Client: The target is the prophage CP4-57 regulatory protein from Rhodanobacteraceae, possibly just one domain of it: MPVAPLTSLADLLERELRAGYGSPLIGGEDLRRVLGYASREAMRQAISRGTIPVPVFDVPNRRGKFALTRDVSSWLAQLRLRAAQPNGSQQAHPESGSGNLQKHEELPMDTS

The starting design is this 64-residue minibinder: SERKRVQVLDLIPELHERVVAAGGDRRRSQRIGRETLRRHERAGLSRYRHFFVLILRQILKRHQ

Backbone model:
Amino acid sequence: MPVAPLTSLADLLERELRAGYGSPLIGGEDLRRVLGYASREAMRQAISRGTIPVPVFDVPNRRGKFALTRDVSSWLAQLRLRAAQPNGSQQAHPESGSGNLQKHEELPMDTS
Amino acid sequence: SERKRVQVLDLIPELHERVVAAGGDRRRSQRIGRETLRRHERAGLSRYRHFFVLILRQILKRHQ
């Protein structure tokens, strides 16, 4: 049943990420990778500046920052929903290869 | 960049729908998983591979 896209993707992501990490929390390098930060320092800077896209918090006696798997999953689903606006990915008819001769000539871009 | 992350996020619901449609058939589900992983690799999404493989494994495991 194709209900609201945000709910179905967010629920799918939460279910599978919880199962994969074995926890309702994501922290450390797992959190960095899921949020897409290139390095630990990049994520620390985002936390310090308040630009991190989900709530993060400390857990007693554990190092690093944590986020709820649900909050991360909801954020990821919203990213996809915004990028998948109805106009943006409508498609292309099945195309025969009628354009296969449009190799551009090599232009001499000699500016030496 | 963000566009490549969105591409990974597109593959996940497609994978899930196809695996569900396979109705518990292990061979078909594993074929779908391999095809989807190959598409991920061809799209150059290696930065997100760890996240994608984690999800793919859980989806396949749940539906066999």

How does it sit?

Consultant: All structures and outcomes here are computed, not measured. The binder's first helix lies against target Leu9, Leu12, Leu13, Leu76, Arg80 and Ala83. Its third helix covers the target's Arg15 to Tyr21 stretch, along with Arg33 and Val34. Salt bridges join binder Asp10 to target Arg80 and binder Arg62 to target Glu16.

Client: Characterise the binding outcome of Arg5Met, in the first helix.

Consultant: Predicted binding improves greatly. Arginine hydrogen-bonds to the backbone of target Leu35, whereas methionine settles against target Leu76 and Leu79. A flexible, greasy side chain probably suits those leucines better than a charged one. This design becomes the current lead.

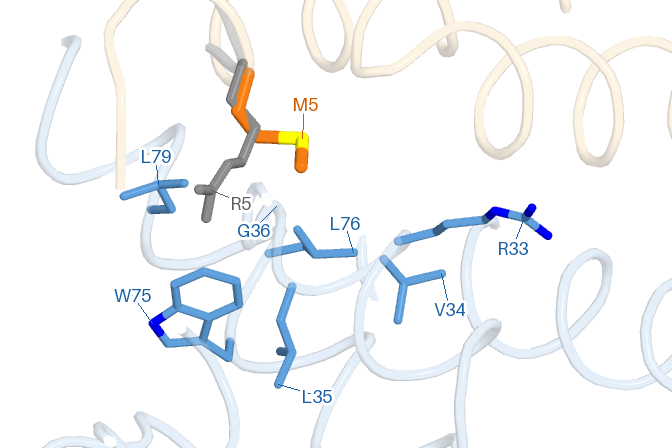
Arg5Met near target Leu35, Leu76 and Leu79, with the old side chain gray, the new one orange and target residues blue. Dashes in these pictures mark polar contacts in a single prediction; the text goes by what most predictions agree on, which may be fewer bonds.

Client: Is Leu54Phe, in the third helix, a help, a hindrance or neither?

Consultant: A hindrance, by prediction. Both side chains touch target Leu17, Gly20 and Tyr21, but the binder shifts, its Gln58 leaving target Ala19 and its Val6 meeting target Arg80. The ring may be too bulky to lie there comfortably.

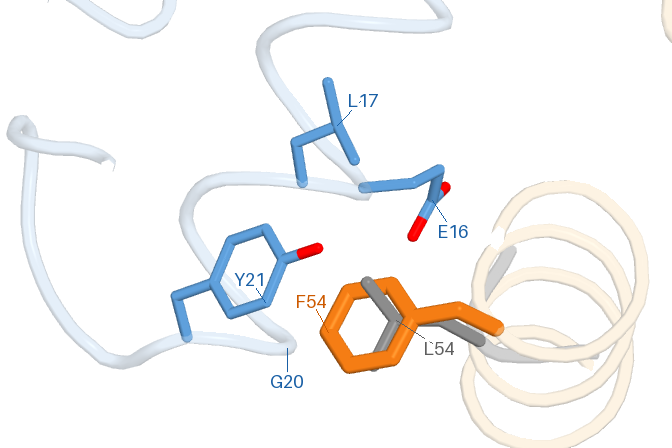
Leu54Phe with target Leu17, Gly20 and Tyr21.

Client: Is His63Phe an upgrade or a downgrade?

Consultant: A predicted downgrade. Histidine, near the end of the third helix, only grazes target Arg15, and phenylalanine finds no lasting partner. So small a change in contacts leaves the drop unexplained.

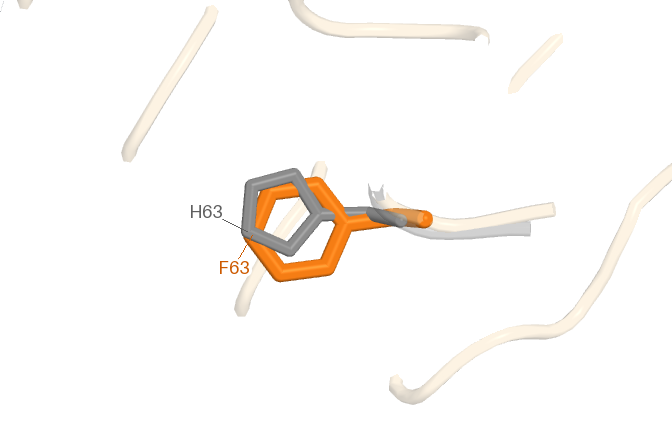
His63Phe, the old binder overlaid on the new pose, with no target residue close enough to draw.

Client: Does Ile55Val make the association less stable?

Consultant: No, modelled stability is about the same. Isoleucine in the third helix rests on target Glu16 and Leu17, and the shorter valine keeps only Leu17. That hydrophobic contact may be the part that matters. The current lead retains isoleucine.

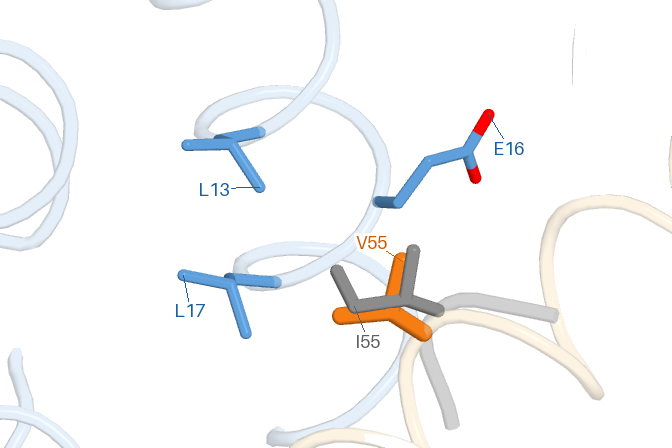
Ile55Val with target Leu13, Glu16 and Leu17.

Client: Does Ile59Val, one turn further along, lose affinity?

Consultant: Yes, affinity is predicted to fall. Both residues lean on target Glu16, so the contacts offer no clear cause. Valine may simply cover less of the glutamate's carbon chain.

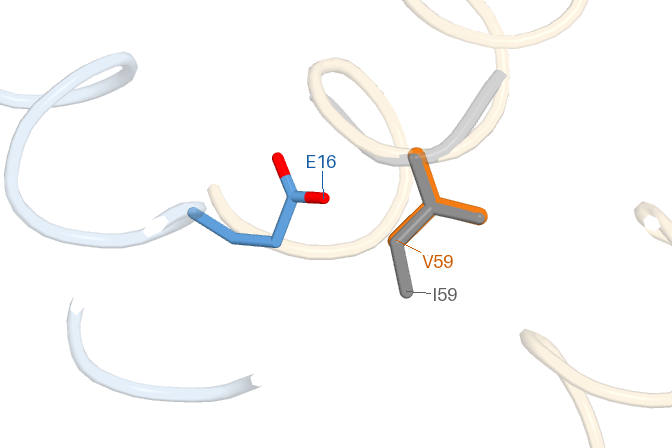
Ile59Val beside target Glu16, with the old binder overlaid on the new pose.

Client: Imagine the current lead with only Phe51Leu changed. How would its affinity compare?

Consultant: Lower affinity is expected. From the third helix, phenylalanine spans target Leu17, Val34 and Leu76, while leucine reaches just Val34. The binder moves, and its His50 gains a hydrogen bond to target Tyr21, which apparently cannot make up for an underfilled hydrophobic pocket.

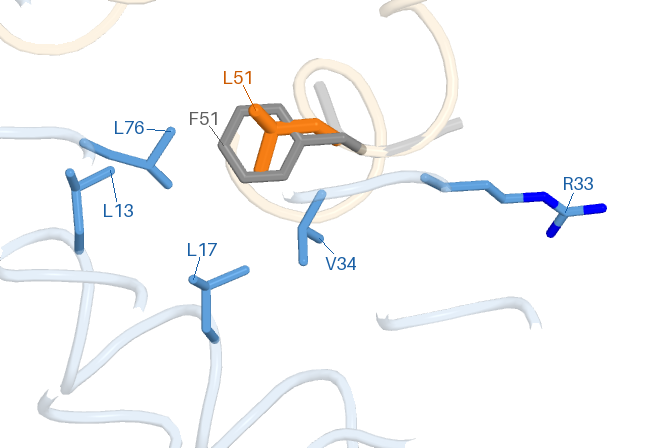
Phe51Leu among target Leu17, Val34 and Leu76.

Client: How would you characterise binding with Met5Phe?

Consultant: It is severely impaired in the prediction. Phenylalanine touches target Leu76 and Leu79 as methionine does, but the binder repositions, bringing its Val6 against target Arg80. Being hydrophobic seems insufficient here: a rigid ring probably cannot adapt to the leucines as methionine can.

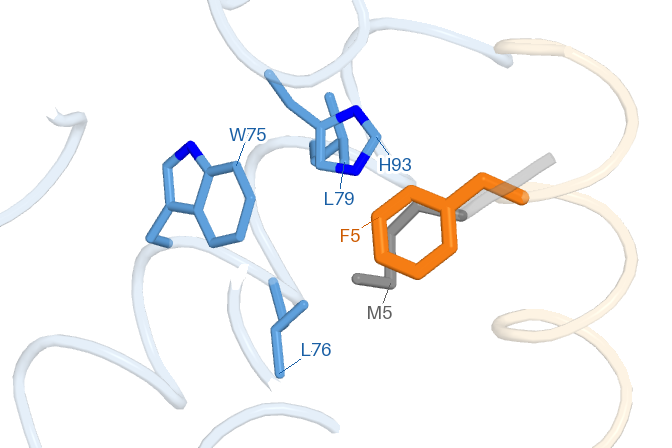
Met5Phe near target Leu76 and Leu79, with the old binder overlaid on the new pose.

Client: What is your verdict on Gln58Lys, in the third helix?

Consultant: It is predicted to hinder binding. Lysine lies over target Glu16, Ala19 and Gly20 just as glutamine does, and forms no salt bridge despite the nearby glutamate. The unchanged contacts do not account for the loss.

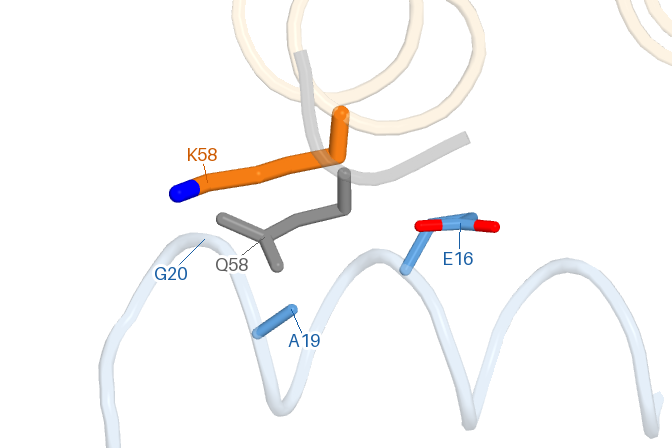
Gln58Lys with target Glu16, Ala19 and Gly20.

Client: And Gln58Leu, upgrade or downgrade?

Consultant: A large predicted downgrade. Glutamine sits on target Glu16, Ala19 and Gly20, but with leucine the binder cannot be placed reliably, so there are no new contacts to interpret. Perhaps this spot prefers a neutral, polar amide.

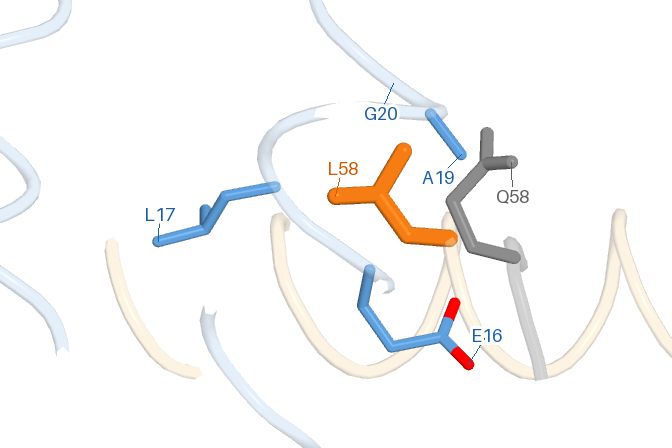
Gln58Leu with target Glu16, Leu17, Ala19 and Gly20.

Client: Does Ile12Phe, in the first helix, destabilise the association?

Consultant: Yes, the modelled association is much less stable. Either residue contacts target Leu13, but with the ring the binder sits differently, its Val6 meeting target Arg80 and its Ile59 meeting target Leu12. I would infer crowding, which the added contacts do not repay.

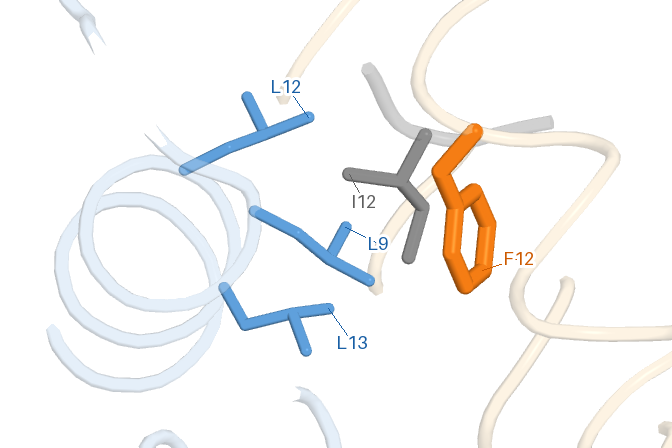
Ile12Phe with target Leu9, Leu12 and Leu13.

Client: Does the Ile55Thr design lose affinity?

Consultant: Yes, predicted affinity drops sharply. Where isoleucine nestles against target Glu16 and Leu17, threonine merely brushes them and target Leu13, although binder Phe51 now reaches that Leu13. Valine is tolerated and is about threonine's size, so the polar hydroxyl is the likely problem.

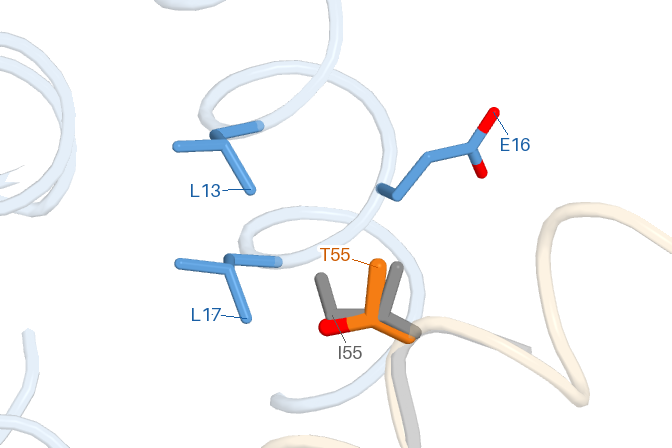
Ile55Thr with target Leu13, Glu16 and Leu17.

Client: Suppose the only replacement is Gln58His. How would affinity compare with the current lead?

Consultant: It is computed to be lower. Histidine keeps target Ala19 and Gly20 but lets go of Glu16, and binder Phe51 loses target Leu17 and Leu76. Together with lysine and leucine, this suggests that glutamine's particular shape and polarity are hard to replace.

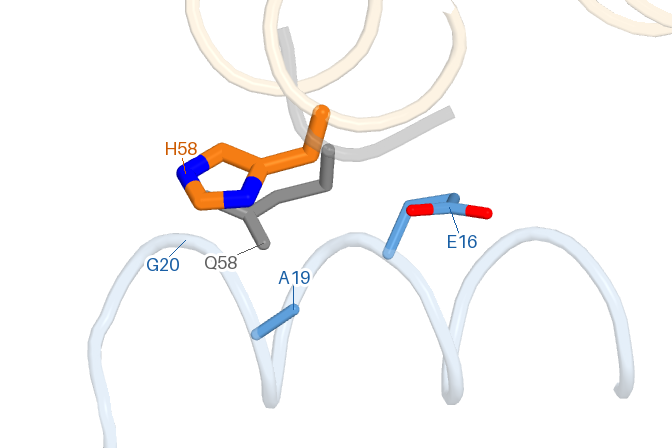
Gln58His with target Glu16, Ala19 and Gly20.

Client: Characterise the outcome of Val20Phe, in the first helix.

Consultant: Predicted binding is impaired. Valine makes only glancing contact with target Val3, and phenylalanine has no consistent contact at all. The extra bulk adds no packing, but why it hurts is unclear.

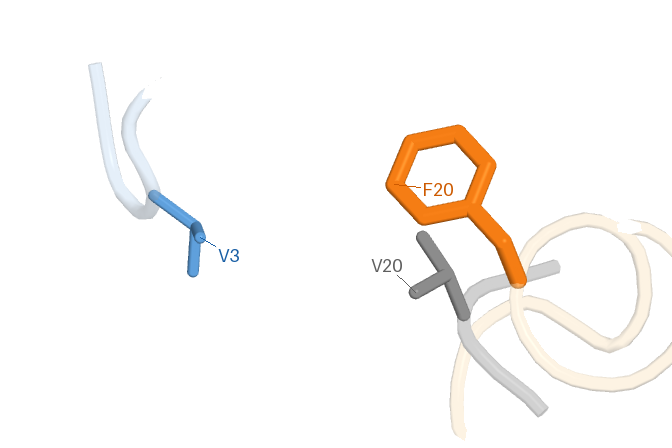
Val20Phe near target Val3.

Client: Does Gln7Ala help, hinder or do neither?

Consultant: Neither, really, according to the prediction. This first-helix position makes no persistent contact with the target as glutamine or alanine, so trimming it presumably costs the interface little. The current lead keeps glutamine.

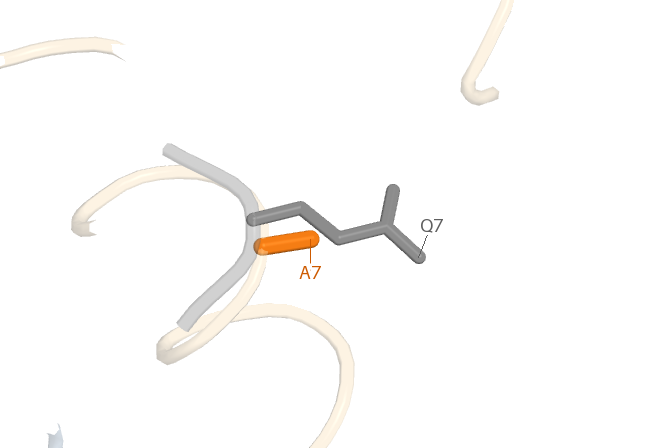
Gln7Ala, with no target residue close enough to draw.

Client: Would Met5Gln be an upgrade or a downgrade?

Consultant: A steep downgrade is predicted. Methionine's hold on target Leu76 and Leu79 disappears, and glutamine finds nothing steady in its place. The binder shifts, with its Arg47 settling against target Gly36. Glutamine is similarly long and flexible, so this site appears to need a nonpolar side chain as well.

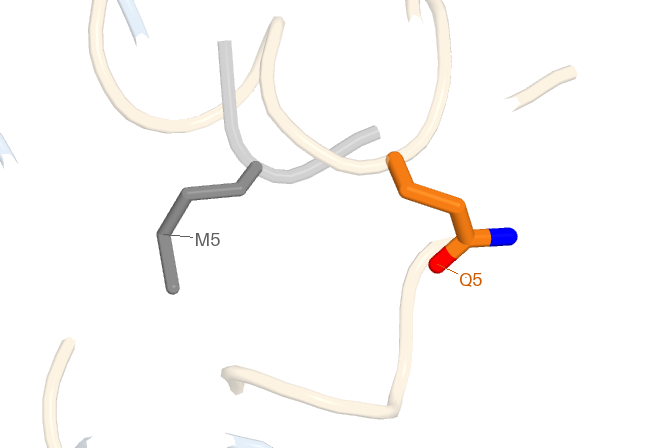
Met5Gln, the old binder overlaid on the new pose, with no target residue close enough to draw.

Client: Does Pro13Leu make the association less stable?

Consultant: No, it is predicted to become more stable. Proline in the first helix touches target Leu9. Leucine keeps that contact and extends to target Arg80, which binder Val6 now meets too. The longer side chain plausibly packs along the arginine's carbon stem, and removing proline may also steady the helix. This design becomes the current lead.

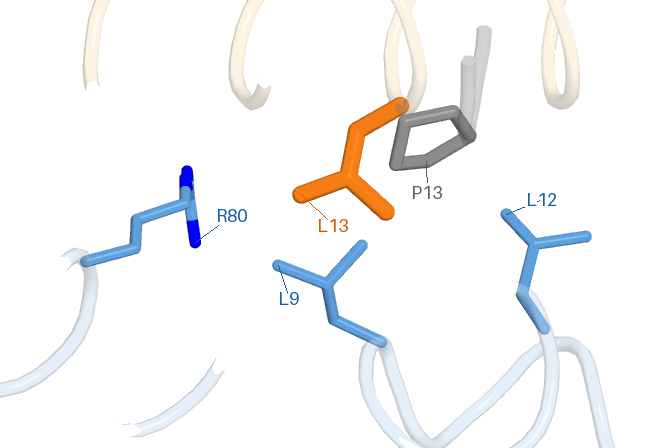
Pro13Leu with target Leu9, Leu12 and Arg80.

Client: Starting from that lead, does Leu54Tyr lose affinity?

Consultant: Yes, expected affinity falls. Leucine here rests on target Gly20 and Tyr21. Tyrosine keeps both, hydrogen-bonds to their backbone and adds target Leu17, while binder Ile59 gains target Leu12. However, binder Phe51 loses target Leu17 and Leu76, and binder Leu9 loses target Leu13. As with phenylalanine, a ring here seems to disturb packing elsewhere, so leucine stays.

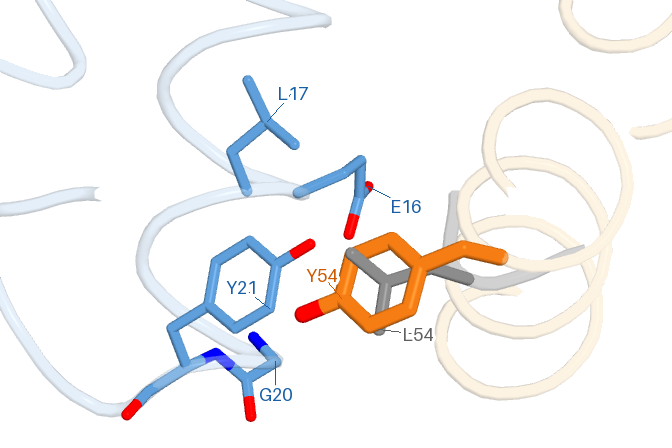
Leu54Tyr with target Leu17, Gly20 and Tyr21.

Client: Which design is best overall?

Consultant: The one carrying Arg5Met and Pro13Leu. It is predicted to bind far better than the starting design, with a confidently modelled interface. Its sequence is: SERKMVQVLDLILELHERVVAAGGDRRRSQRIGRETLRRHERAGLSRYRHFFVLILRQILKRHQ

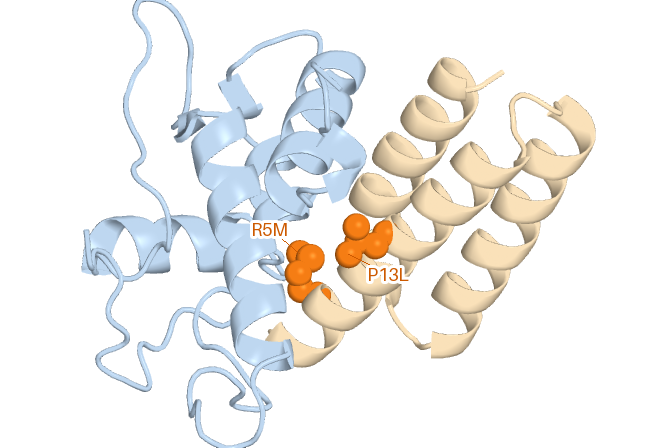
The whole final complex, target pale blue and binder pale orange, with the side chains changed from the start shown as orange spheres.

Client: What does this target want from a binder?

Consultant: The predictions favor closely fitted hydrophobic side chains on both contacting helices. In the binder's first helix, that means flexible methionine at 5 against target Leu76 and Leu79, isoleucine at 12 against target Leu13, and leucine at 13 between target Leu9 and Arg80.

In the third helix, they favor phenylalanine at 51 to span target Leu17, Val34 and Leu76, leucine at 54, isoleucine or valine at 55, and isoleucine at 59. Position 58 does best as glutamine, over target Glu16, Ala19 and Gly20. The salt bridges from binder Asp10 to target Arg80 and binder Arg62 to target Glu16 persist, though no replacement tests their worth.

The predictions argue against aromatic rings at binder positions 5, 12 and 54, and against phenylalanine at the peripheral positions 20 and 63. They also disfavor polar side chains at 5 and 55, smaller ones at 51 and 59, and lysine, histidine or especially leucine at 58. Added contacts or hydrogen bonds are no guarantee of a predicted gain when the surrounding packing is disturbed.